Side-chain changes in a minibinder against a Metamycoplasma BRCT domain-containing protein

The starting design was a helical minibinder of 91 residues, lying against a largely helical, hydrophobic face of a BRCT domain-containing protein from Metamycoplasma equirhinis. All structures and binding outcomes here were computed, and none was measured experimentally.

Target sequence: MYKHKEELEKISNMGKKFIEKLLNNIEEVKNISFHKTLYSLGIKHIGIRASKLISKEVNSFKELINYDSNQFINIVDIGPKSVESLITYLEKNKEFLFYLDEYLNYEQKENKTNKLENLIFVITGTLSKPRNYFEKDIENNGGKISNSVSKKTSYLLCGENPGSKLIEAQKYNIKVIDKNEFKKFLEK

Starting binder sequence: SNLSEEELEEEIKKLREIFFELQELLEEMKKGKFDKKKLKKIMKKAEKFPEAKDFLDFFKKVVKEGDEEAIFKMAFLLRAIILILIVLRMN

Predicted structure:
Amino acid sequence: MYKHKEELEKISNMGKKFIEKLLNNIEEVKNISFHKTLYSLGIKHIGIRASKLISKEVNSFKELINYDSNQFINIVDIGPKSVESLITYLEKNKEFLFYLDEYLNYEQKENKTNKLENLIFVITGTLSKPRNYFEKDIENNGGKISNSVSKKTSYLLCGENPGSKLIEAQKYNIKVIDKNEFKKFLEK
Amino acid sequence: SNLSEEELEEEIKKLREIFFELQELLEEMKKGKFDKKKLKKIMKKAEKFPEAKDFLDFFKKVVKEGDEEAIFKMAFLLRAIILILIVLRMN
Repeated sequence: MYKHKEELEKISNMGKKFIEKLLNNIEEVKNISFHKTLYSLGIKHIGIRASKLISKEVNSFKELINYDSNQFINIVDIGPKSVESLITYLEKNKEFLFYLDEYLNYEQKENKTNKLENLIFVITGTLSKPRNYFEKDIENNGGKISNSVSKKTSYLLCGENPGSKLIEAQKYNIKVIDKNEFKKFLEK
Repeated sequence: SNLSEEELEEEIKKLREIFFELQELLEEMKKGKFDKKKLKKIMKKAEKFPEAKDFLDFFKKVVKEGDEEAIFKMAFLLRAIILILIVLRMN
């Protein structure tokens, strides 16, 4: 029993050392893409498109396993069979997935940048996602949110049925953008 | 990379085969159904990838000693290594 336990601990430590060496030998400063890691697992009904959609919401397997499955159907826009396959895989493979998280440094969602520094946004109308998602994207990239349009406003992020804020933006000659144009500001 | 897209895709295909065979082996071992011959075939395929060589040399010693729980842990680790090799080649 004690010899057996010592052998298993030696294997675990050797595994950790080998993986660290492997990652160091390839590129010390580069991080691994989470969506490519997720795709590489080969989960039934989870292709590259679904992996990218999932990776917009989470950036690790710990986050993914803890994500509210009911919210998944409404937010990630993947079919019910894909959600079922994903949940089943996560439950059966939790130990392996947590092991990967321990050793892999995933690319941050481009997230903590200054691409929008000194830019002030006002959001109006109905967008494809809750307003908080766009607010987080703006703040994570160095931008600011305002509740009202003024001469200091840089852009109006405009969804469906925008109301009086569109009129105010036009009055002040504020640039009006949709979600697709906003996404282009954040392209790598 | 200096490798062609076709060469990288072929390597990824071979690594994916190893990855899924290891998953199947590990699932069978959890059910008490260990196929040592199948493991040795998987390890032979993995030997074609130099990055795994030192790990596989150690794994062979563990297989020779025959401790099934130790073998399971080594196969689990090999599967993680293979996944990392797949992901690194997709860049």

The binder's fourth helix supplied most of the interface, running from the target's His4 and Leu8, past Phe96 and Tyr99, to Ile26 and Lys36. Alongside it, the third helix covered the target's Ile11, Met14 and Phe18, while the first reached the target's Ser40 to Gly42. This design was the current lead at the outset.

The first trial changed Phe58 to Tyr, where the ring had packed on the target's Ile11 and Met14. The variant was predicted to match the current lead and was not kept. Tyrosine held on to Met14 and hydrogen-bonded to the target's Glu7 but left Ile11, apparently an even trade.

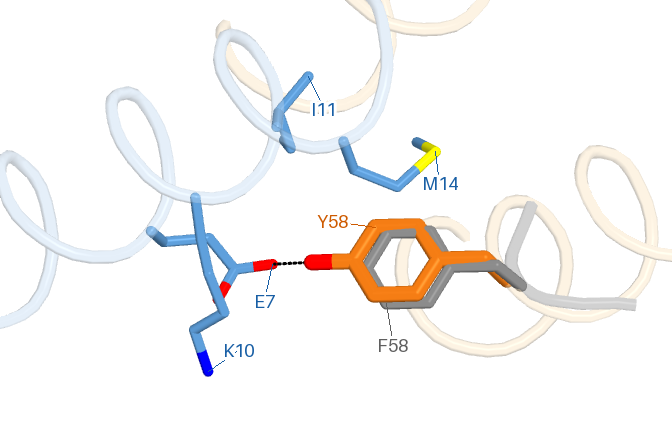
Phe58 to Tyr beside the target's Glu7, Lys10, Ile11 and Met14, with the old side chain gray, the new one orange and target residues blue. Here and below, any dashes link polar atoms that lie close in one sampled model; the text counts only contacts that most of the models share.

The second trial combined Phe19 to Leu, Met74 to Phe and Asn91 to Trp. On the target, Phe19 had touched Leu41 and Phe96, Met74 had touched Ile11 and Met14, and Asn91 had hydrogen-bonded to Lys36. Following these changes, predicted binding was essentially unaltered, and the current lead stayed. The new residues packed on Leu41, Ile11 and Lys36, respectively. A new hydrogen bond from the binder's Arg79 to the target's Asn93 may have helped offset the lost contacts.

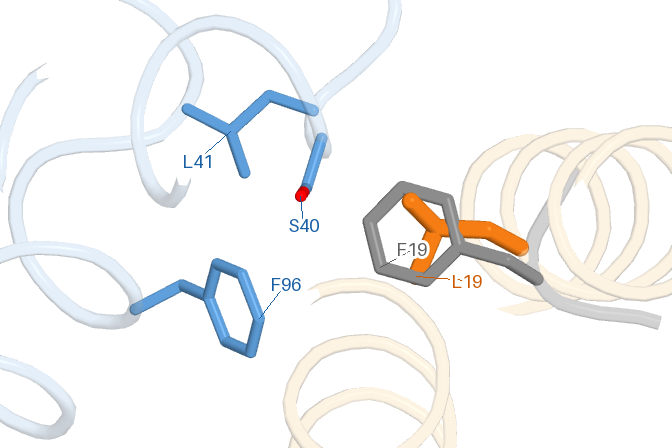
Phe19 to Leu, with the target's Ser40, Leu41 and Phe96.

The third trial made Arg16 to Asp, Phe19 to Tyr and Met74 to Ile. Arg16 had hydrogen-bonded to the backbone of the target's Ser40, and the other two had the hydrophobic contacts just described. The model left this variant far less able to bind, and it was dropped. It could not be placed reliably on the target. Aspartate cannot donate arginine's hydrogen bond, a plausible cause, though either companion change could have contributed.

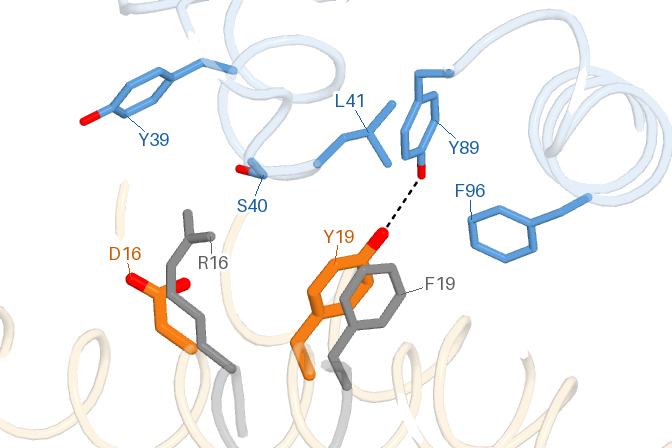
Phe19 to Tyr and Arg16 to Asp, with the target's Tyr39, Ser40, Leu41, Tyr89 and Phe96.

The fourth trial brought Phe58 to Leu, Lys73 to His and Leu88 to Glu. The old residues had rested on the target's Ile11 and Met14, on Leu8, and on Ile26 and Ile32, respectively. The variant seemed, by prediction, to bind about as strongly as the current lead, which stood. Leu58 had no lasting contact, His73 only grazed Leu8, and Glu88 retained Ile26. The original side chains were probably dispensable, although new hydrogen bonds to the target's Tyr89 and Asn93 may have compensated.

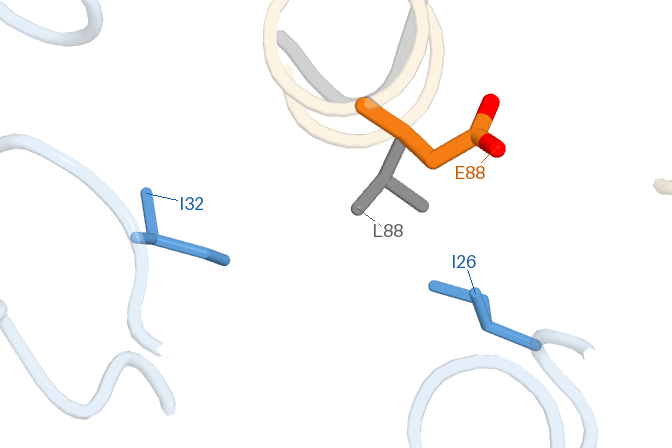
Leu88 to Glu, with the target's Ile26 and Ile32.

The fifth trial changed Ala70 to Val, where alanine had just brushed the target's Leu8 and Ile11. Versus the current lead, it was computed to bind about equally well and was set aside. Valine packed on the target's Glu7 and Ile11, so there seemed to be room here, but little reward for a little more hydrocarbon.

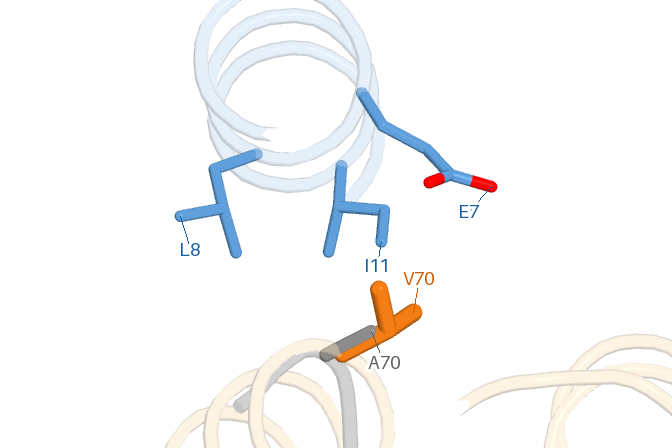
Ala70 to Val, with the target's Glu7, Leu8 and Ile11.

The sixth trial changed Ile84 to Leu, at a site contacting the target's Ile19, Leu22 and Leu104. This binder was predicted to perform on a par with the current lead and did not replace it. Leucine sat against the target's Leu22, Leu23 and Ile32, suggesting that this broad hydrophobic patch accepted either shape.

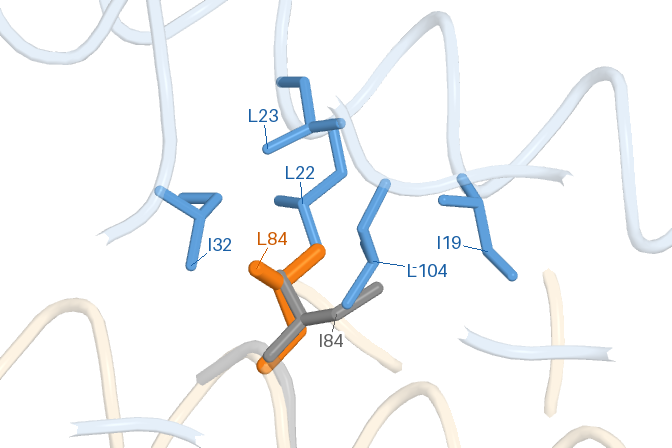
Ile84 to Leu, with the target's Ile19, Leu22, Leu23, Ile32 and Leu104.

The seventh trial paired Phe58 to Glu with Leu77 to Arg. Phe58 had covered the target's Ile11 and Met14, and Leu77 its Ile11, Gly15 and Tyr99. Following these changes, predicted binding was enhanced, and the variant became the current lead. Glu58 still touched Met14, while Arg77 lay over Gly15 and hydrogen-bonded to the target's Ser12. Arginine can pack with its stem and bond with its tip, which may suit this partly polar spot, but neither change was tested alone.

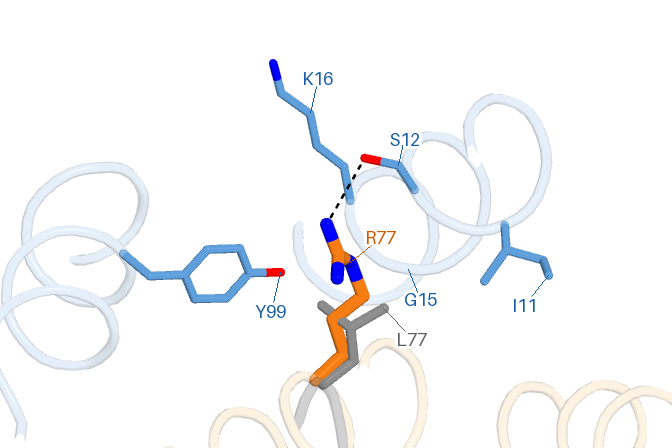
Leu77 to Arg, with the target's Ile11, Ser12, Gly15, Lys16 and Tyr99.

The eighth trial made Glu65 to Asp, Ala70 to Ile and Ala80 to Val. Glu65 had only skimmed the target's Tyr2, and Ala70 its Leu8 and Ile11, whereas Ala80 packed on its Phe96 and Tyr99. The variant was expected to be less able to bind and was discarded. Asp65 made no stable contact, Ile70 packed on Leu8 and Ile11, and Val80 added the target's Ile19. A branched residue may have crowded the aromatic rings opposite position 80, though the contacts alone did not explain the decline.

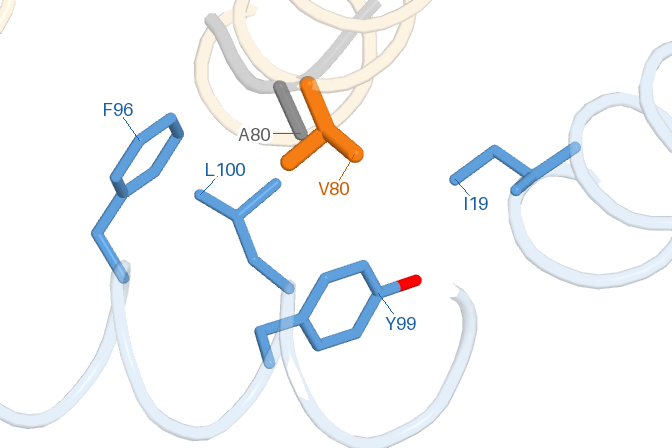
Ala80 to Val, with the target's Ile19, Phe96, Tyr99 and Leu100.

The ninth trial combined Lys30 to Tyr, Glu51 to Arg and Leu88 to Met. In the current lead, Lys30 grazed the target's Lys92, Glu51 had no persistent partner, and Leu88 touched the target's Ile26. The modelled variant seemed to bind less strongly and was not kept. Tyr30 found no regular partner, Arg51 packed on the target's Leu22 and Ile26, and Met88 on its Ile26 and Val29. The added packing gave no clear reason for the result.

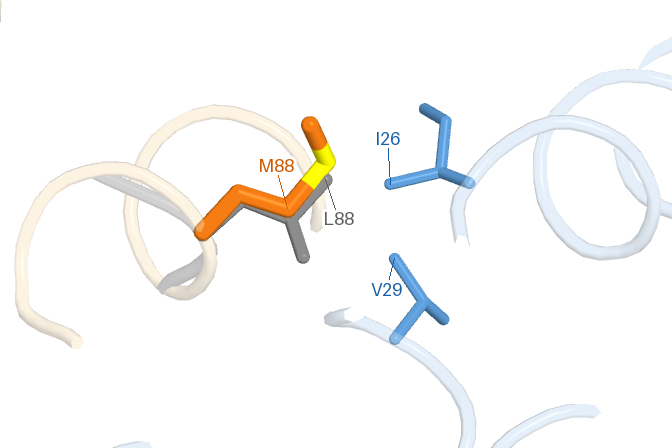
Leu88 to Met, with the target's Ile26 and Val29 and the old binder laid onto the new pose.

The tenth trial changed only Leu83 to Phe, where leucine sat among the target's Ser40, Leu41, Phe96 and Leu100. Versus the current lead, it was predicted to bind better, and it took over. The ring gave up Phe96 but reached the target's Thr37 while keeping the other partners. The larger, flat side chain probably filled this pocket more completely.

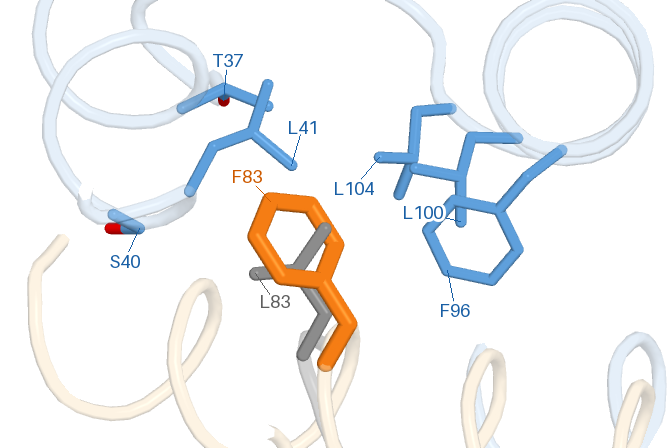
Leu83 to Phe, with the target's Thr37, Ser40, Leu41, Phe96, Leu100 and Leu104.

The eleventh trial made Arg16 to Lys and Asp67 to Arg. Arg16 now only brushed the target's Tyr39 and Ser40, and Asp67 hydrogen-bonded to its His4. The variant was computed to match the current lead, which remained. Lys16 grazed Tyr39 and Arg67 packed on His4. Lysine preserved the positive charge, and the charge reversal at 67 was apparently tolerable in that loop.

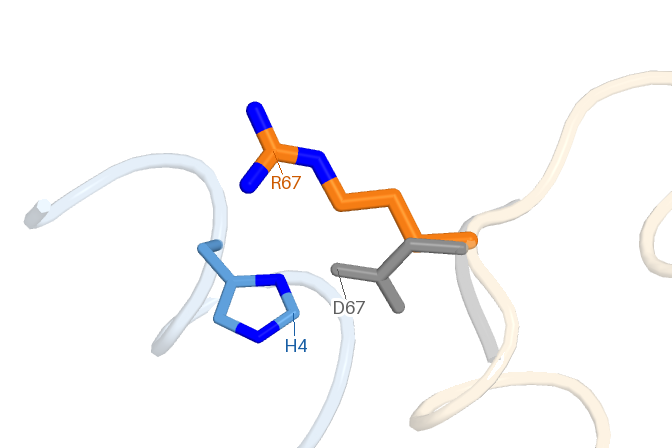
Asp67 to Arg, with the target's His4.

The twelfth trial brought Phe55 to Tyr, Ala70 to Lys and Leu88 to Lys. On the target, Phe55 packed on Phe18, Ala70 lightly touched Leu8 and Ile11, and Leu88 now rested on Leu23. Following these changes, modelled binding improved, and the variant became the current lead. Tyr55 spanned the target's Met14 and Phe18, and Lys88 lay on its Ile26. Lys70 ran along Leu8 and Ile11 and formed a salt bridge with the target's Glu7. That pairing, unavailable to valine or isoleucine, is an attractive explanation, but the three changes share the credit.

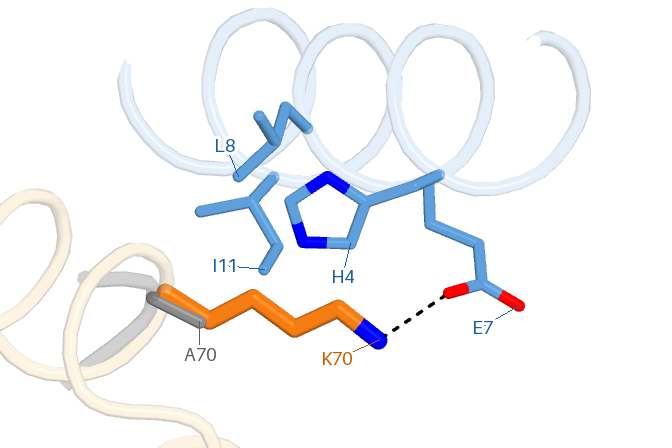
Ala70 to Lys, with the target's His4, Glu7, Leu8 and Ile11.

The thirteenth trial changed Tyr55 to Val, removing the ring that lay across the target's Met14 and Phe18. The variant was predicted to be less able to bind and was dropped. Valine reached only Phe18, and the binder's Asp67 lost its hydrogen bond to the target's His4. The site seemed to want a large ring, though this did not establish tyrosine over phenylalanine.

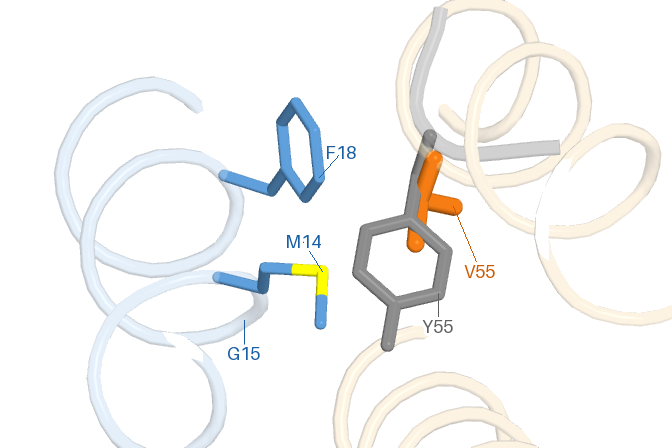
Tyr55 to Val, with the target's Met14, Gly15 and Phe18.

The fourteenth trial paired Phe83 to Leu with Met90 to Ile. Phe83 had contacted the target's Thr37, Ser40, Leu41 and Leu100, and Met90 its Tyr39 and Ser40. In the prediction, the variant seemed to bind less strongly than the current lead, which was retained. Leu83 lost Thr37, while Ile90 kept its partners and added the target's Lys36. Given the tenth trial, losing the ring was the likelier cause.

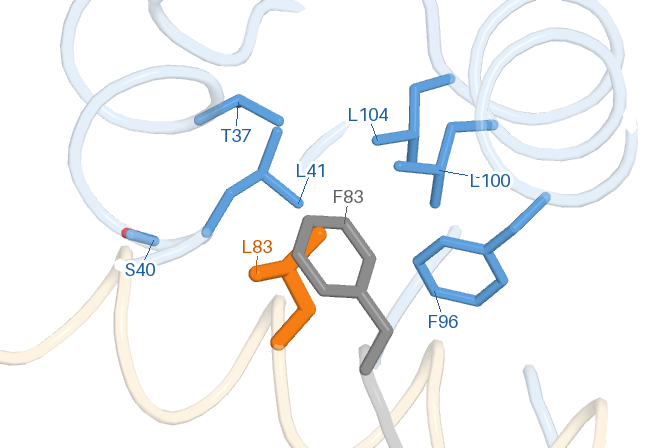
Phe83 to Leu, with the target's Thr37, Ser40, Leu41, Phe96, Leu100 and Leu104.

The fifteenth trial made Arg16 to Val and Phe76 to Met. Arg16 was again hydrogen-bonded to the backbone of the target's Ser40, and Phe76 packed on its Glu95, Phe96 and Tyr99. Versus the current lead, the variant was predicted to bind far worse and was rejected. No dependable binding arrangement emerged. Both variants lacking a long, positive residue at 16 had now lost their placement, but removing the ring at 76 could equally have been responsible here.

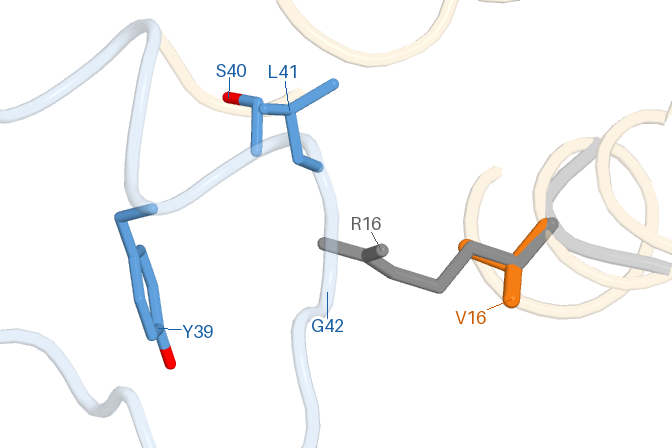
Arg16 to Val, with the target's Tyr39, Ser40, Leu41 and Gly42 and the variant laid onto the earlier design's pose.

The best design was therefore that of the twelfth trial, carrying Phe55 to Tyr, Phe58 to Glu, Ala70 to Lys, Leu77 to Arg, Leu83 to Phe and Leu88 to Lys. It was predicted to bind far better than the start, with a confidently modelled interface.

Final binder sequence: SNLSEEELEEEIKKLREIFFELQELLEEMKKGKFDKKKLKKIMKKAEKFPEAKDYLDEFKKVVKEGDEEKIFKMAFRLRAIIFILIVKRMN

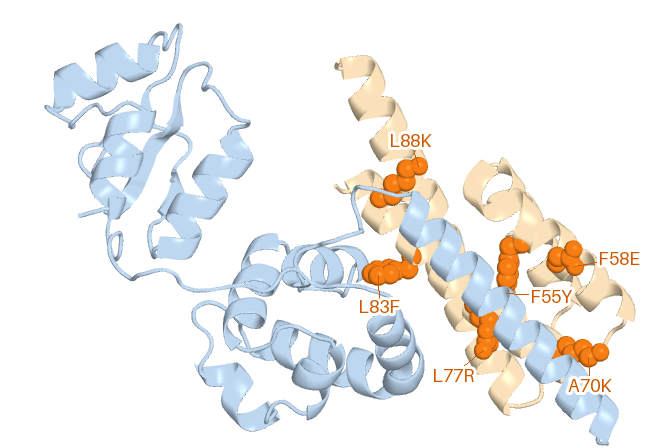
The whole final complex, with the target pale blue, the binder pale orange and side chains differing from the start as orange spheres.

The predictions favor a hydrophobic fourth helix with long polar side chains along its margins. The firmest preferences, each from a single change, are for aromatic rings at binder position 83, in the target's pocket between Thr37 and Leu100, and at 55, over its Met14 and Phe18. Less certainly, they favor Lys70 beside the target's Glu7, Arg77 reaching its Ser12, Phe76 and a small residue at 80 against its Phe96 and Tyr99, and Arg or Lys at 16 near its Ser40. Position 84 takes either Ile or Leu, and 58 and 88 tolerate charge. The predictions argue against shrinking the rings at 55 and 83, and counsel caution with short or acidic residues at 16 and with hydrophobic bulk added merely to gain contacts.